Mutations in a minibinder directed at flagellar FliJ

Target, FliJ: MSTTQSLQVLLDRETDERDGLLAALQQAQMRAQAARAQTEQLIAYRDDYHRRWSGQFRTQATMDILRCYQDFSQRLEEAIAQQTRVATHAETQVQRAREALTAQEIRVASVRKLIERRIAEQQRAAERRDQKQTDEAAQRAAWRPTPA

Starting binder, 94 residues: SIEAEAAIMRSLIILSLVEAALEEMAERGLVNSEQGLDFLEMVIDPGIAKVRRQIRQVARMGSPATPSALKALRKVLRRLERARRRVRRRRRRR

Predicted structure:
Amino acid sequence: MSTTQSLQVLLDRETDERDGLLAALQQAQMRAQAARAQTEQLIAYRDDYHRRWSGQFRTQATMDILRCYQDFSQRLEEAIAQQTRVATHAETQVQRAREALTAQEIRVASVRKLIERRIAEQQRAAERRDQKQTDEAAQRAAWRPTPA
Amino acid sequence: SIEAEAAIMRSLIILSLVEAALEEMAERGLVNSEQGLDFLEMVIDPGIAKVRRQIRQVARMGSPATPSALKALRKVLRRLERARRRVRRRRRRR
């Protein structure tokens, strides 16, 4: 296996790794979007609950019912806070996946440049060998006198 | 799918909140008063509405995970509807 063939095998491996990291980024983005949507839906549920409370009970609830409202409201706020932490974690995972992909894209580009340089070096060496052979043949023909 | 799993988890959170409210009010004896029953319906009804909306949204997705997600969401809905029927039965007895 030539050195250029070995570099091509490496490029294929690094590209496969990059494709996997791109898929991981896309999956992390989907998770973050879903987590944000979930948080927004819980907030909307909380807002609807408070609106209904204000319209139905605010001026006429017993202290026992007010306590139940406060307890439910506290549990709802705790659920929203927990979901917000889930969404924040999901966004952190998107950033990590993006950083990993960027690093791998740099590796792929570096290997590609090595292949390009190797091919250019091989091409120049072949051109020099061809020119040297042409020059040597011309010298041999010039040194050989024609018999009269 | 990730979206279907998020819908299930949100519905489970809502169910947990409703069931905790029911348990707390039963322990305090508040399910026997008109205001207690009114409050329970106020807690349950928005939850039912949200889970029904989620079922419609998941049904539109058409993914391979849709049948199992709908089964889970419908299970949550049945539990919420059962809770509402309990409240309505208690109101009729009064």

The site lay along two FliJ helices and their connecting loop, where target Y45, Y49, W53, F57, Y69 and F72 formed an aromatic surface bordered by polar and charged residues. The binder met it mainly with helices 1 and 2. All structures and binding effects described here were inferred by computation, not observed experimentally. Each mutant was compared with the parent sequence, meaning the best design up to that point.

The first mutant combined E24W and V43Y. Binder E24, in helix 1, had formed a salt bridge with target R75 beside D71, while V43, in helix 2, had rested against target F72. With these mutations, the complex was predicted to be far less stable. No reliable binding geometry emerged, so crowding by the larger rings was only a possible explanation.

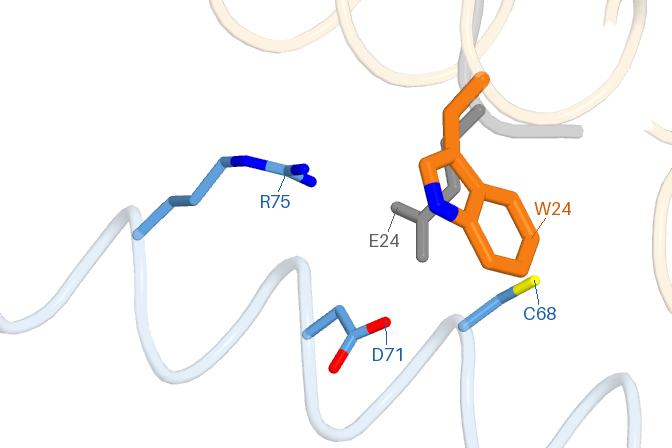
E24W overlaid on the parent pose near target C68, D71 and R75, with the old side chain gray, the new one orange and target residues blue. These views use one predicted model apiece and draw its polar contacts as dashes; the text counts only contacts that most of the models share.

D38H and V43R altered helix 2 residues that had touched target F57 and F72, respectively. In predicted binding, the parent sequence held a large advantage. The mutant could not be placed with confidence, perhaps because arginine brought a charge into aromatic surroundings.

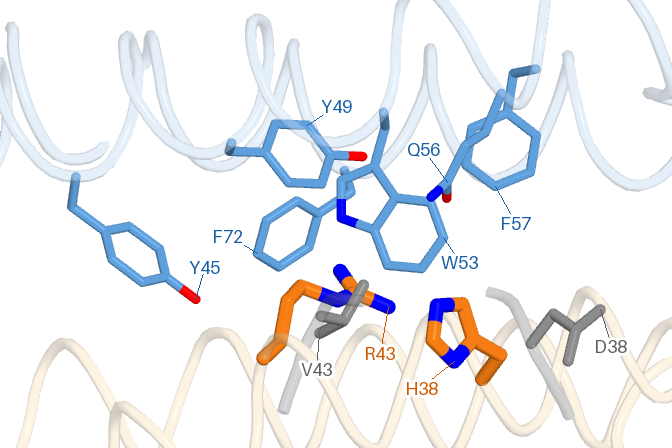
V43R and D38H with target Y49, W53, F57 and F72.

E24A and F39L replaced the partner of target R75 and a helix 2 ring nestled among target Y49, W53, F57, I65, C68 and Y69. The modelled interface was far less stable, with no dependable pose. Lost aromatic packing was a plausible cause, although the two mutations were not separated.

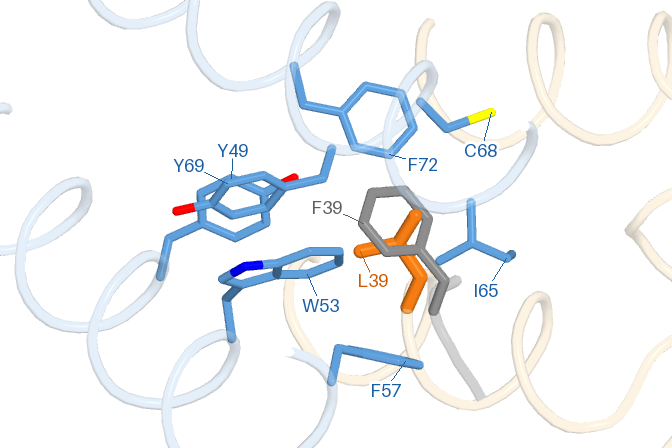
F39L among target Y49, W53, F57, C68 and Y69.

A6L, E24Q and A49E came next. Binder A6, in helix 1, had grazed target A34 and Q38, E24 had lain beside target D71 and R75, and A49, in helix 2, had lacked a steady partner. Introduced together, the mutations improved predicted affinity, and this mutant became the parent sequence. Binder L6 packed against target A34 and Q38, with a backbone hydrogen bond to the latter. Binder Q24 touched target C68 and hydrogen-bonded to D71, and binder E49 formed a salt bridge with target R52. Fuller packing, relief of acid-acid repulsion and the new charge pair could each have helped.

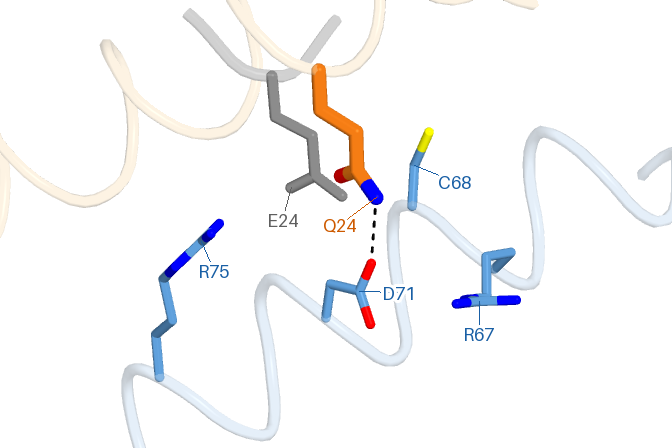
E24Q beside target R67, C68, D71 and R75.

A20L, D38Q and K50R changed residues that had contacted target R75, F57 and Y45, respectively; K50, in helix 2, had also paired with target D48. Engineered into the parent sequence, they loosened predicted binding. Binder L20 and Q38 kept the old partners, but R50 turned to target Q41 and A44. Leaving Y45 and D48 may have been costly, as may the contacts lost at binder I2 and L6.

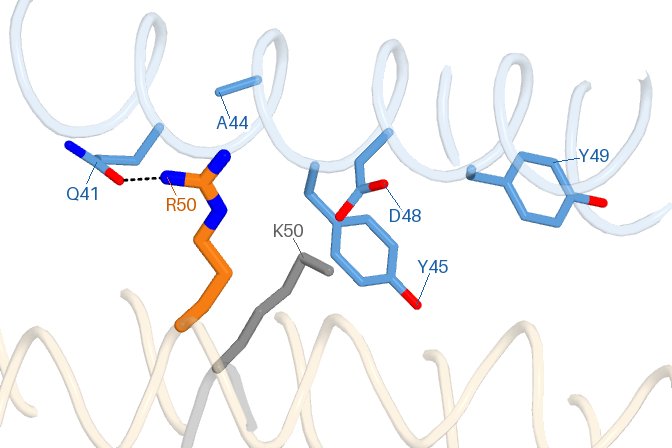
K50R with target Q41, A44, Y45 and D48.

L6K, L17R and V43R put positive charges at hydrophobic positions. Binder L6 had covered target A34 and Q38, L17 in helix 1 had met target F72, R75 and L76, and V43 had met target Y49 and F72. Taken as a set, the mutations appeared strongly to disfavor computed binding. No convincing pose remained, plausibly because burying charges strips them of water, and binder R17 would also have approached target R75.

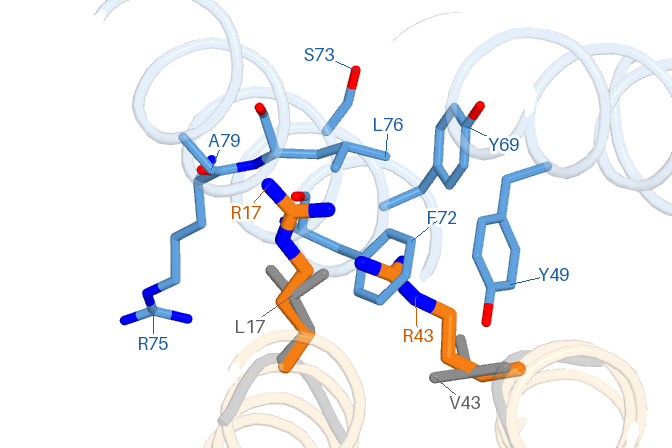
L17R and V43R overlaid on the parent pose near target Y49, F72, R75 and L76.

L30F, Q35F and P46V affected a binder loop and helix 2. L30 had touched target D64, Q35 had hydrogen-bonded to the backbone of target Q60 and T62, and P46 had touched target Y49 and R52. Once the binder acquired them, the complex was expected to be much less stable. Its geometry was uncertain, but phenylalanine cannot supply glutamine's side-chain hydrogen bonds, which may have contributed.

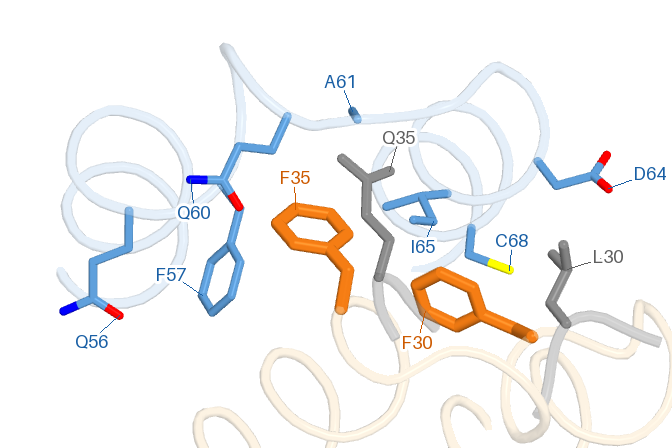
Q35F and L30F near target F57, Q60, D64 and I65.

M9Q and P46M replaced a helix 1 methionine that had brushed target Q38 and Q83, and the proline against target Y49 and R52. The predicted advantage went to the mutant, which became the parent sequence. Binder Q9 hydrogen-bonded to target Q38, while M46 reached across target Y45, D48, Y49 and R52. The polar bond, broader packing and removal of a proline from a helix were all plausible contributors.

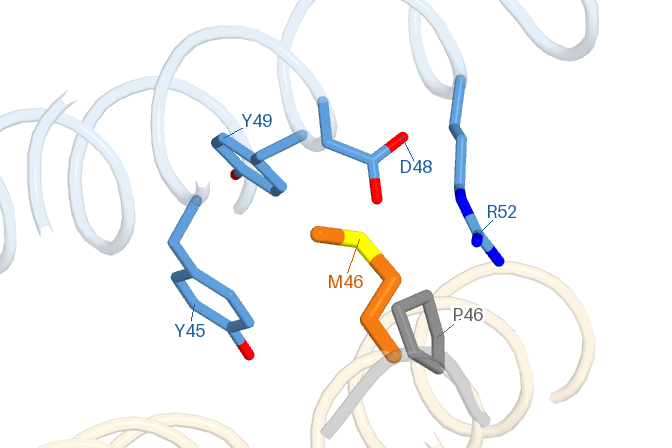
P46M against target Y45, D48, Y49 and R52.

L17M and F39L changed the leucine against target F72, R75 and L76 and the ring within the target's aromatic cluster. The interface afterward was predicted to be less stable. Binder M17 kept the same partners, whereas L39 held target W53, F57 and C68 but lost Y49 and Y69, suggesting that leucine underfilled the pocket.

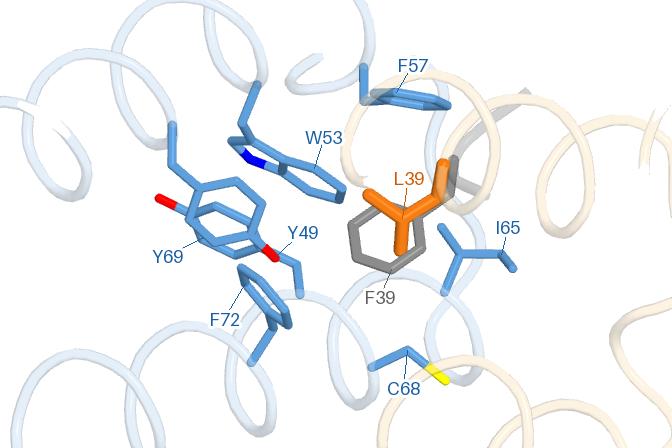
F39L with target Y49, W53, F57, C68 and Y69.

L17P, F39L and K50E altered those same positions and the lysine contacting target Q41 and Y45. In the binder, they severely compromised predicted affinity. P17 only skimmed target F72, R75 and A79, L39 again missed target Y49 and Y69, and E50 scarcely reached target Y45. Proline may have distorted helix 1, and glutamate may have been repelled by target D48.

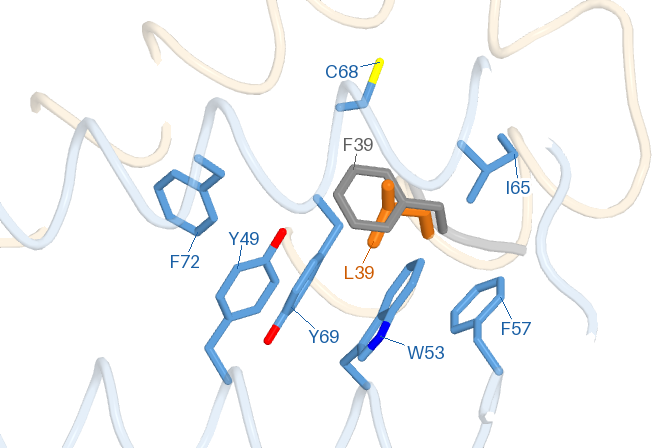
F39L surrounded by target Y49, W53, F57, Y69 and F72.

I14V, A21L and R91K involved helix 1 residues touching target Y45 and, faintly, F72, plus a helix 3 residue without a steady partner. Built into the parent sequence, they roughly preserved predicted binding and were not retained. Binder V14 still met target Y45, L21 packed against target C68 and F72, and K91 stayed unengaged. The contacts did not explain why extra packing brought no gain.

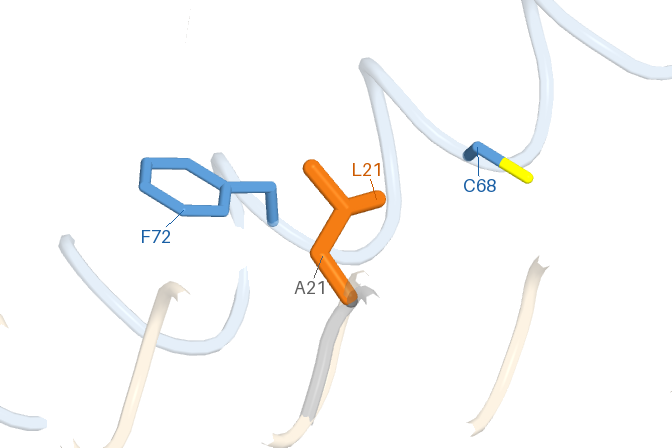
A21L beside target C68 and F72.

A21L was then paired with T66S, changing the alanine near target F72 and a helix 3 threonine with no lasting contact. Together they appeared neutral for computed binding, and the parent sequence stood. Binder L21 again reached target F72 while S66 remained free, suggesting that added bulk at position 21 was tolerated but unnecessary.

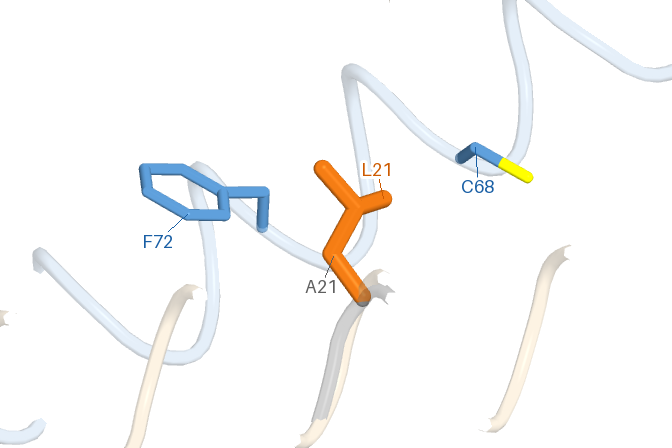
A21L with target C68 and F72.

I13Y, L17P and L30M replaced binder residues lying against target L42, the F72 patch and D64, respectively. With them, the complex was predicted to be far less stable. The binder shifted: Y13 met target Q38, P17 and M30 only grazed target A79 and D71, respectively, and I2 left target R31 and A34. A mid-helix proline was again a likely culprit, though the bulky tyrosine could have contributed.

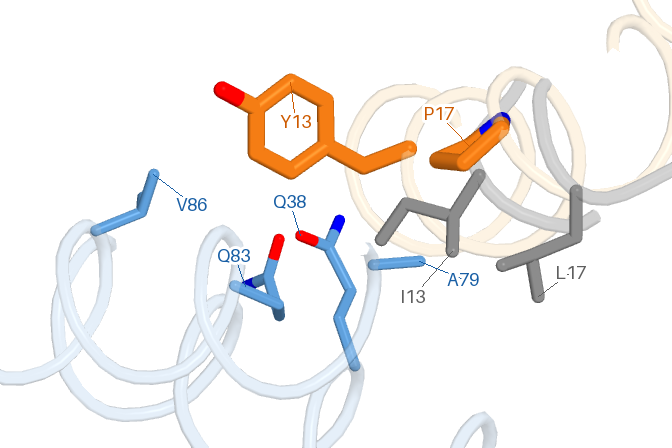
L17P and I13Y near target Q38, A79, Q83 and V86, with the parent binder overlaid on the new pose.

Q24E, S33T and M46L changed a glutamine by then only loosely touching target D71 and R75, an unengaged loop serine, and the methionine spanning target Y45, D48, Y49 and R52. Against the parent sequence, predicted binding was about tied, and the mutations were dropped. Binder E24 regained its salt bridge to target R75, T33 stayed free and L46 kept methionine's partners. Attraction to target R75 perhaps offset repulsion from D71, which cast doubt on E24Q as the source of the earlier gain.

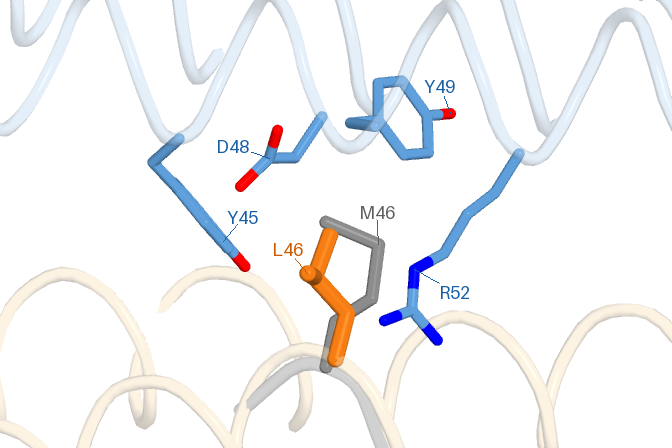
M46L against target Y45, D48, Y49 and R52.

I14V and L22I, both in helix 1, altered a contact with target Y45 and a position without a steady partner. The modelled interface was about as stable as before, and the parent sequence was kept. Binder V14 still touched target Y45 and I22 remained unengaged, consistent with conservative substitutions.

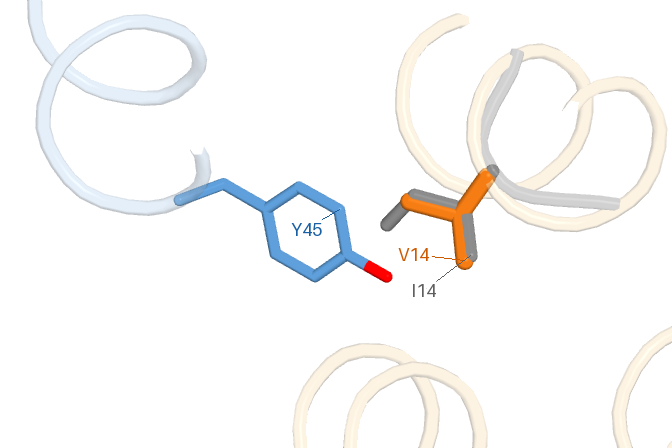
I14V beside target Y45.

The best design carried A6L, M9Q, E24Q, P46M and A49E. It had a confidently modelled interface and was predicted to bind far better than the starting binder.

Final binder: SIEAELAIQRSLIILSLVEAALEQMAERGLVNSEQGLDFLEMVIDMGIEKVRRQIRQVARMGSPATPSALKALRKVLRRLERARRRVRRRRRRR

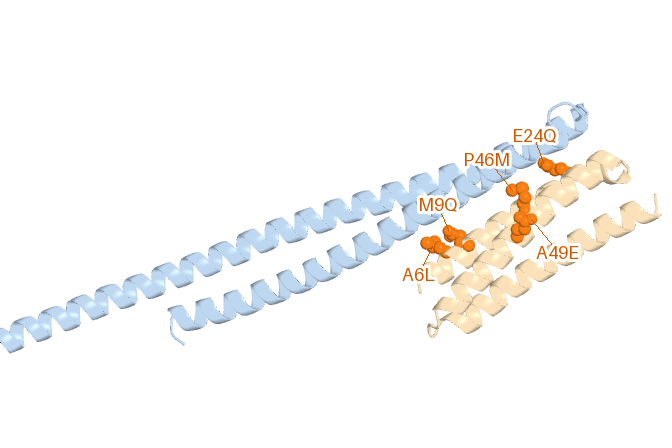
The final complex, with FliJ pale blue, the binder pale orange and side chains differing from the start as orange spheres.

Overall, the predictions favored a hydrophobic binder face over FliJ's aromatic surface: phenylalanine at 39 and methionine at 42 against target Y49, W53 and F57, with leucine at 17 and a small nonpolar residue at 43 against target F72. Gains accompanied leucine at 6 and methionine at 46, where leucine also served. Around this core, the favored design matched polar groups, with binder Q9 bonding to target Q38, Q35 to the target loop backbone, R28 to target D71, E49 to target R52 and K50 to target Q41. Binder position 14 accepted isoleucine or valine, 21 alanine or leucine, and 24 glutamine or glutamate. Although mutations were always tested in combination, the predictions argued against charge or proline at 17, arginine or tyrosine at 43, leucine at 39, and trading the hydrogen bonds of Q35 for an aromatic ring.